# Swaps in a minibinder against a TonB C-terminal domain-containing protein

The target was a TonB C-terminal domain-containing protein from Cytophagales.

Target sequence: MQMISFYVCRIYILYQMKYIICLGLLGISVASYGQETKKVTEQQGNAKEQYSALKSDPKVKHGPYARYEGRSGQLAERGYYRNGVRDSIWTEYHWGGSKVRARGKYRNNEKVGEWEAYDYKGELVQRYDYTKRQLLLDKPSQWAEKVTARALNTEAALDNKPVYIGGWDAVFRTVGMNIRYPALALRTGIQGDVRVAFTVDADGKASDFRVAKGIGAGCDEESLRVISLITDGWFPAQAGGQPVASEIEVPVSFSIK

Starting binder: MKVEAEKRGGVVTVSVESDEFEPQIDFVEVYEDDGELIAKVFMTSRDDPNKFKVVSVPVKERR

The two are predicted to dock like this:
Amino acid sequence: MQMISFYVCRIYILYQMKYIICLGLLGISVASYGQETKKVTEQQGNAKEQYSALKSDPKVKHGPYARYEGRSGQLAERGYYRNGVRDSIWTEYHWGGSKVRARGKYRNNEKVGEWEAYDYKGELVQRYDYTKRQLLLDKPSQWAEKVTARALNTEAALDNKPVYIGGWDAVFRTVGMNIRYPALALRTGIQGDVRVAFTVDADGKASDFRVAKGIGAGCDEESLRVISLITDGWFPAQAGGQPVASEIEVPVSFSIK
Amino acid sequence: MKVEAEKRGGVVTVSVESDEFEPQIDFVEVYEDDGELIAKVFMTSRDDPNKFKVVSVPVKERR
């Protein structure tokens, strides 16, 4: 008795490929004036970048930029470079490439003004103003319910826990994109949540990463490594309307299924 | 859902059998840990782009 066939049996292996491609904005040009550019396509692993670069210095991005990921080449982000730095409107997409995850402006490689973050259903879940450093909207998240926090250097109760700018789904995505299941854990069937603790200071900088509760088999070390990638982008806890340093614990889940 | 990975020569093949949703393999990362080759497989549902699953499996060597 033969098993029923399924679908998706294409190999997908790391390879390098380079194309010259122009996306979007360059589809029409009445009079191209100013700095001359050439279009570049680069493939690295499962990522593909398509951008314009200066002819006079091809290492300098200038013009439209797009990055694609995954086997189907889903759009991951797009925007504009000005003389090597991110500038103007940038858009990040949810996995699948069809729905906006975050959108806002850059100036000289820095996020400025209001940035909006969206969930997988296309609903606005956060609005943060990078210029005013103000969290204007932050909707509840199931993942955030598992995050605990306590104030440091004060007895005042927190008005709110630290929040990641871009939303908690951005933390989940970073963890999911970077985490590697240890071979020992896979072999022995170890699963569960590792809790990683760290400090978020009043300026939103994360430091002092440590494992608060582990499950062993290499998962603790891997959780620490991945969470430690997220040092910037935190909106600090508040107490009495003022930013305060706090200790936060977040879960990192390992599941074999 | 059942995910299997095997390597023959320089090619890694990933196969998926699912009764949860119709999967689409979006991305495969192959890495080495403790002398073992592991495939991390990123999948989304063809019917619901808000559904996805990430599965890690050992890569079996074949000749």

Every structure and outcome below was a computed prediction, not a laboratory measurement.

## P49->V

The binder's loop residue P49, which only grazed target W95, became valine. Computed binding went down, and the starting design remained the incumbent. V49 rested against target G96, but binder D26 lost its backbone-to-backbone hydrogen bond with target R71, and binder F52 left target Y120. Proline's rigidity may have helped position the loop.

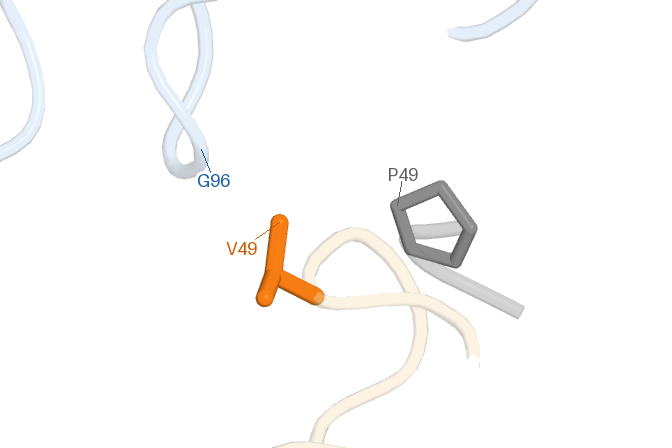
P49->V beside target G96, with the old side chain in gray, the new one in orange and the target in blue. In every panel, a dashed line is a polar contact in that particular model; the text follows the consensus of the predictions, so the two can differ.

## S18->D

Binder S18, a loop residue with no consistent target partner, became aspartate. Predicted affinity was higher, and this variant became the incumbent. D18 merely brushed target S5, while binder F52 lost its contact with target Y120, so the contacts did not explain the gain.

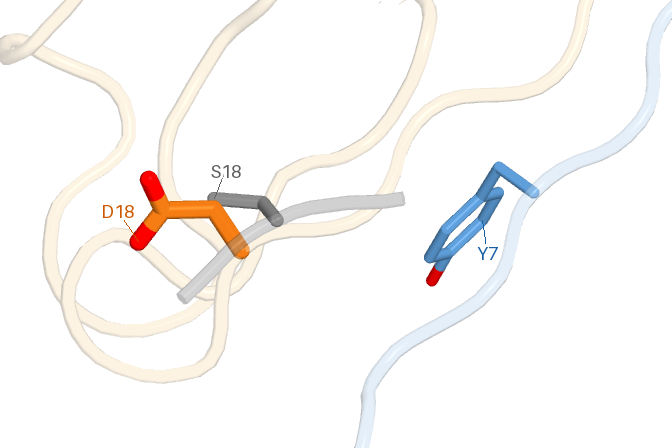
S18->D, shown with target Y7.

## F27->Y and E36->F

Binder loop residue F27 had skimmed target N46, while E36, on strand 5, lay against target A183 and formed a salt bridge with target R187. With tyrosine at 27 and phenylalanine at 36, the variant scored below the incumbent and was dropped. Y27 kept the same light contact. F36 touched both A183 and R187, but the ring perhaps failed to make up for the lost charge pair.

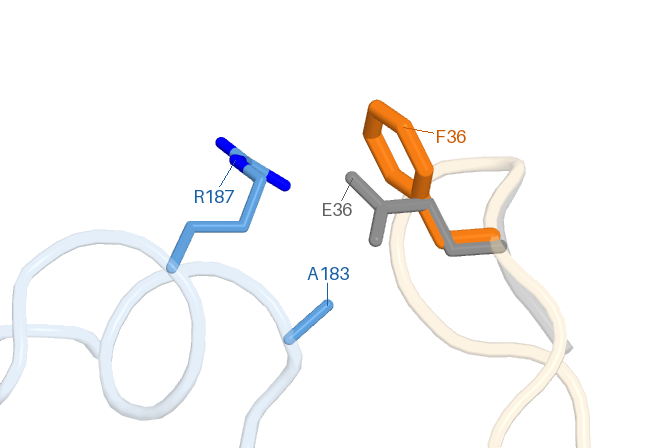
E36->F beside target A183 and R187.

## V12->N, D26->S and F42->L

On the binder, V12 in strand 2 had contacted target I11 and I13, and F42 in strand 5 had touched target M177. Loop residue D26 had met target G70 and W95 and hydrogen-bonded to target R71 and Q74. Swapping all three left computed binding about level, and the incumbent stayed.

The binder shifted: N12 had no stable partner, S26 hydrogen-bonded to target S72 and Q74, and L42 met target W95. New contacts from binder P49 and N50 to target D119, Y120 and K121 may have offset the losses.

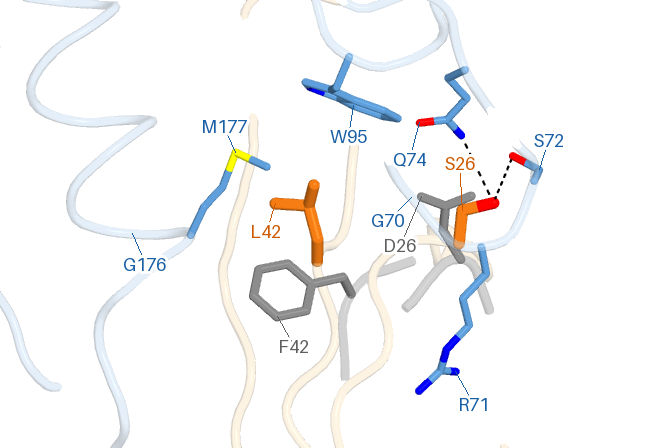
D26->S and F42->L among target G70, R71, S72, Q74, W95, G176 and M177.

## V14->Q, V28->L and R46->Y

Binder V14, on strand 2, had paired its backbone with that of target C9. In the binder's loops, V28 had leaned on target I11, and R46 had grazed target S5 and Y7. The variant was predicted to bind far more weakly and was discarded. The binder moved, and none of the new residues held a target contact. Losing the valines' fit was a plausible cause, though no single swap could be blamed.

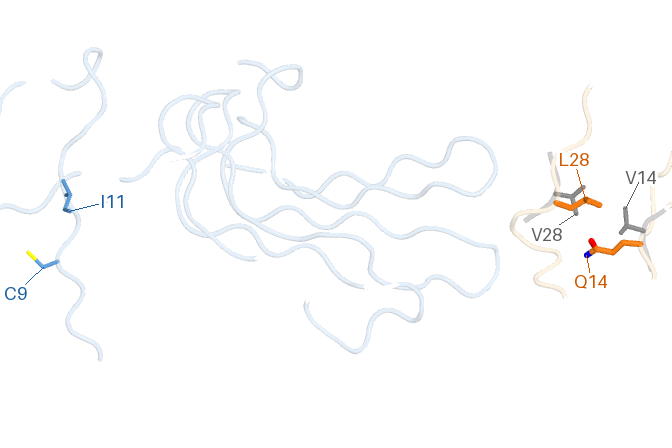
V14->Q and V28->L near target C9 and I11.

## I25->H

Binder loop residue I25 had nestled against target Y7 and C9, with its backbone hydrogen-bonded to target R71. With histidine there, computed binding went down sharply, and the incumbent stood. No reliable placement of the binder emerged. A polar ring may have been a poor substitute for isoleucine in this particular packing arrangement.

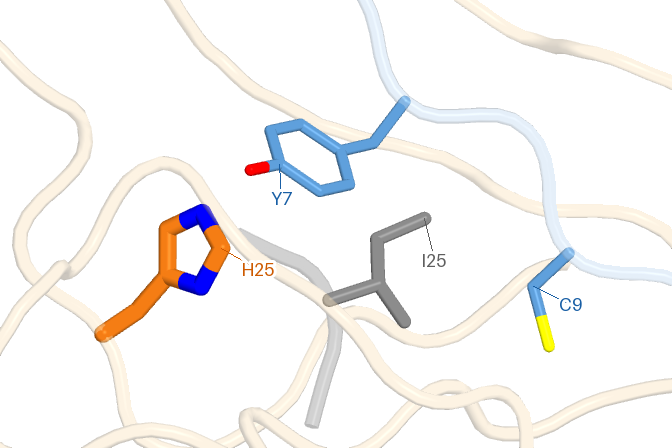
I25->H overlaid on the earlier design's pose, near target Y7 and C9.

## D19->N, K40->I and R46->N

Binder loop residues D19 and R46 had made only glancing contacts near the target's N-terminus. K40, on strand 5, had hydrogen-bonded to the backbone of target G176, M177 and I179. Predicted affinity was much lower, and the swaps were dropped. The complex could not be modelled with confidence. Isoleucine lacks lysine's ability to donate side-chain hydrogen bonds to backbone carbonyls, making K40->I the likeliest cause, although it was not tested alone.

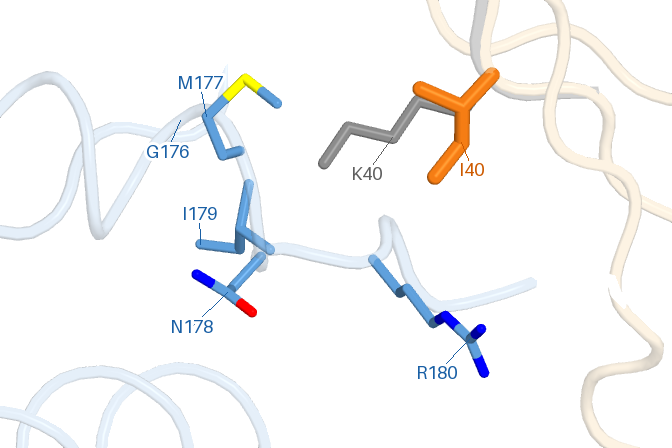
K40->I overlaid on the earlier design's pose, beside target G176 through R180.

## D18->E and D33->S

Binder D18 had brushed target S5, while D33, on strand 4, touched target A183 and hydrogen-bonded to its backbone. The variant scored about even with the incumbent and was not kept. In a shifted pose, E18 had no regular partner, and S33 preserved the A183 contacts while adding target P182. Binder D34 lost its salt bridge to target R187. A small hydroxyl apparently could stand in for the carboxylate at 33.

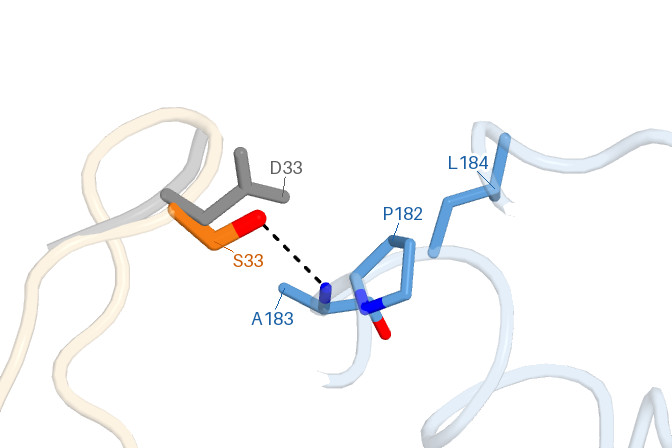
D33->S beside target P182, A183 and L184.

## F27->Y and E36->L

Binder F27, lightly touching target N46, again became tyrosine. This time E36, the partner of target A183 and R187, became leucine. The pair was expected to enhance affinity and was carried forward.

Y27 had no lasting contact, but L36 settled against target A183, L186 and R187. Binder D34 gained a backbone hydrogen bond to target R187, and binder F42 reached target R173 and G176. Only position 36 distinguished this variant from the one with F36, suggesting that leucine fitted this helical patch better than a rigid aromatic ring.

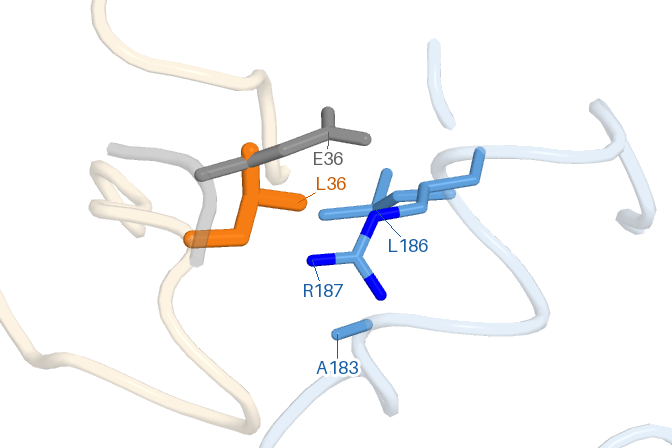
E36->L beside target A183, L186 and R187.

## I25->H, Y27->S and L36->E

In the binder, I25 had touched target C9, nearby Y27 had no consistent partner, and L36 had covered target A183, L186 and R187. The variant was predicted to bind more tightly and became the incumbent.

The binder repositioned, and H25 hydrogen-bonded to target S72 and, through its backbone, to target W95, which binder Q24 now also touched. S27 remained unengaged, and E36 regained its salt bridge to target R187. Histidine alone had fared badly at 25, so context mattered. Perhaps the smaller residue at 27 let the loop settle differently, but the swaps' effects could not be separated.

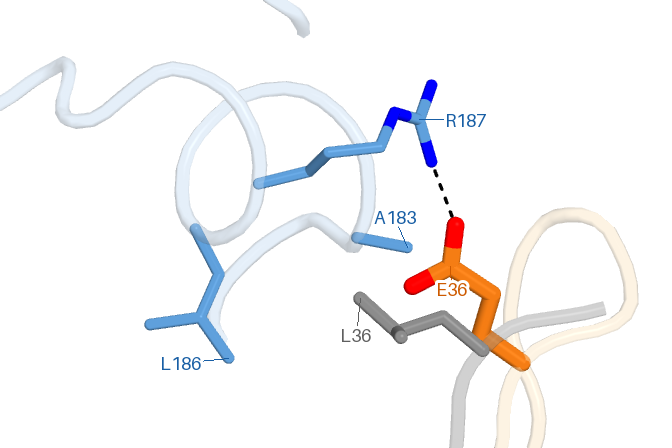
L36->E beside target A183, L186 and R187.

## D26->S

Binder loop residue D26 now lay against target G70, R71 and W95, hydrogen-bonded to the backbone of R71 and S72, and formed a salt bridge with R71. Serine was expected to reduce affinity greatly and was not adopted. S26 held no stable contact, the pose changed, and binder Q24 and H25 lost their links to target W95. The carboxylate probably anchored this loop arrangement. The same swap had been tolerated earlier, but in another pose and with companion swaps.

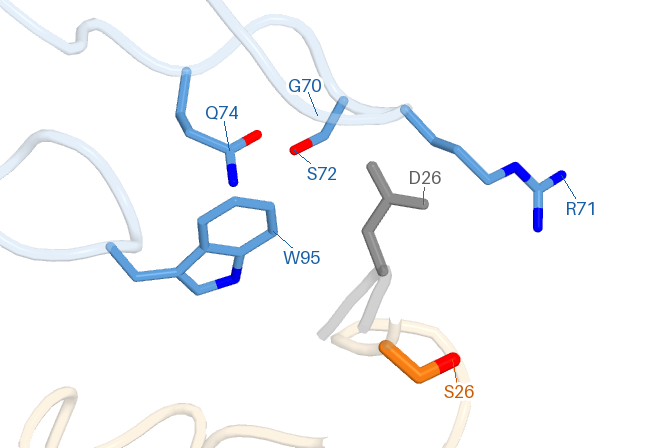
D26->S among target G70, R71, S72, Q74 and W95.

## F52->K and V57->I

On binder strand 6, F52 had nestled among target W143, F172 and R173, while V57 had no regular partner. The variant scored far below the incumbent, which stayed. The binder shifted, leaving K52 against target Y120 and I57 just reaching target L186. Putting a charged chain where a ring had met an aromatic patch probably cost the most, though the swaps were not separated.

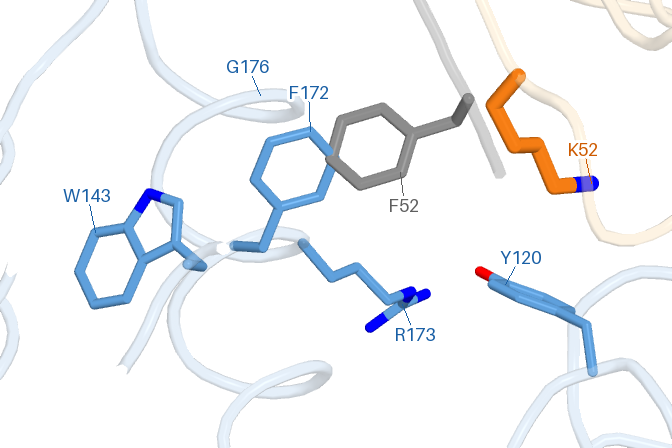
F52->K with target Y120, W143, F172, R173 and G176.

## H25->I and S45->G

Binder H25 had hydrogen-bonded to target S72 and W95, whereas S45, on strand 5, had no persistent contact. Computed binding went down steeply, and neither swap was kept. In an altered pose, the backbone of I25 bonded to target R71, and binder D48 lost its salt bridge to target K121. This version of the loop may have depended on histidine, or glycine may have loosened the strand.

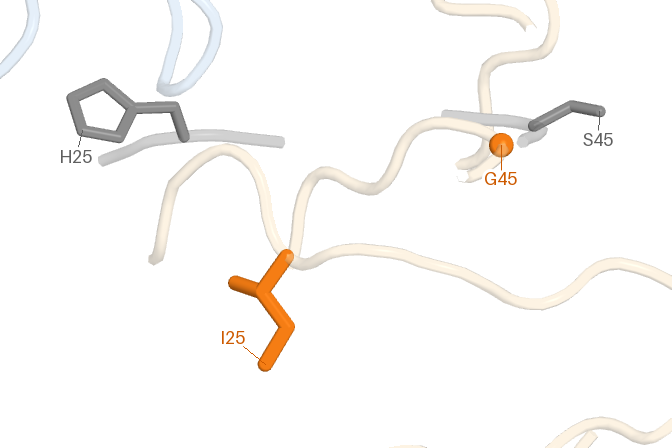
H25->I and S45->G, with the old binder overlaid on the new pose and no target residue near enough to draw.

## E29->D and I38->Y

Binder E29, on strand 4, had formed a salt bridge with target R180, and I38, on strand 5, had sat against target A183 and L186. Predicted affinity was far lower, so the incumbent held. The binder's placement was too uncertain to read contacts. Aspartate may have been too short for the bridge, or tyrosine too bulky for the patch.

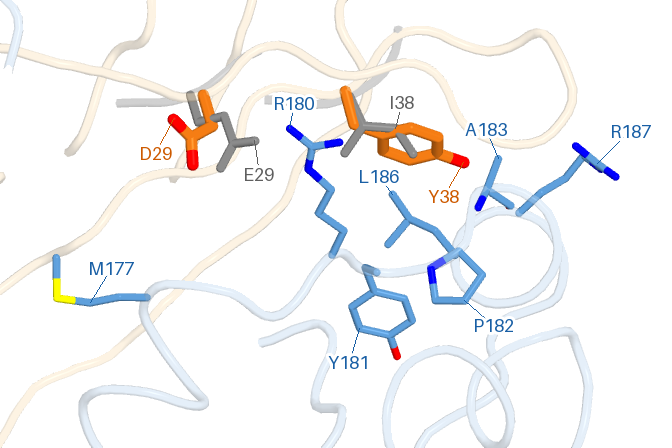
I38->Y and E29->D overlaid on the earlier design's pose, with target residues including R180, A183 and L186.

## Q24->W and E36->Q

Binder loop residue Q24 had touched target W95, and E36 had engaged target A183 and R187. The variant was predicted to bind more weakly and was set aside. W24 reached target Y120 as well as W95, while Q36 kept A183 but lost the salt bridge. Glutamine offered neither glutamate's charge nor leucine's wider packing, a possible cause, though tryptophan's bulk could also have contributed.

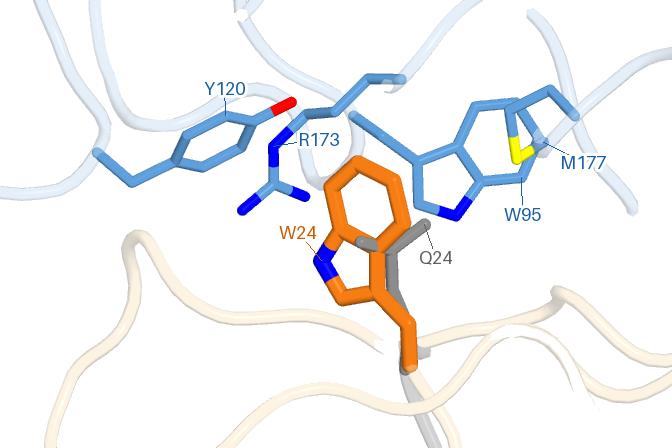
Q24->W with target W95, Y120, R173 and M177.

## The final design: S18->D, I25->H and F27->S

The best design was the variant produced by I25->H, Y27->S and L36->E, which retained the earlier S18->D. Its predicted affinity was far higher than the starting binder's, and its interface was modelled with confidence.

Final binder: MKVEAEKRGGVVTVSVEDDEFEPQHDSVEVYEDDGELIAKVFMTSRDDPNKFKVVSVPVKERR

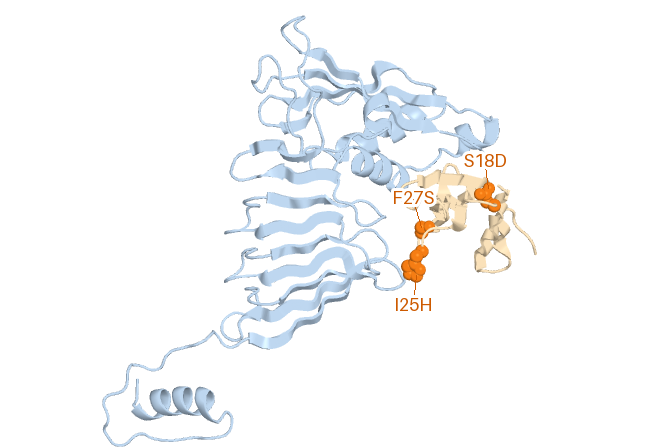
The final complex, with the target in pale blue, the binder in pale orange and side chains that differ from the start as orange spheres.

## What the predictions favored

The predictions favored a polar binder loop against target G70, R71, S72 and W95. Aspartate at binder position 26 had the clearest support, while histidine at 25 was favored only in designs that also had serine at 27. Aspartate at 18 helped for no evident structural reason.

On the binder's strands, the preferred design placed aromatic F52 against target W143 and F172, F42 against target R173, G176 and M177, and aliphatic I38 against target A183 and L186. Polar contacts accompanied this packing: binder K40 bonded to the target backbone, as did Y31 and D33, while acidic E29 paired with target R180 and D34 with target R187. Binder position 36 accepted glutamate or leucine, and the loop from D48 to N50 met target D119 through K121.

The predictions disfavored phenylalanine at binder position 36, valine at 49 and, in the final loop arrangement, serine at 26. Variants that removed K40, put a charge at 52, or shortened E29 while enlarging I38 also had much lower predicted affinity, although each carried several swaps.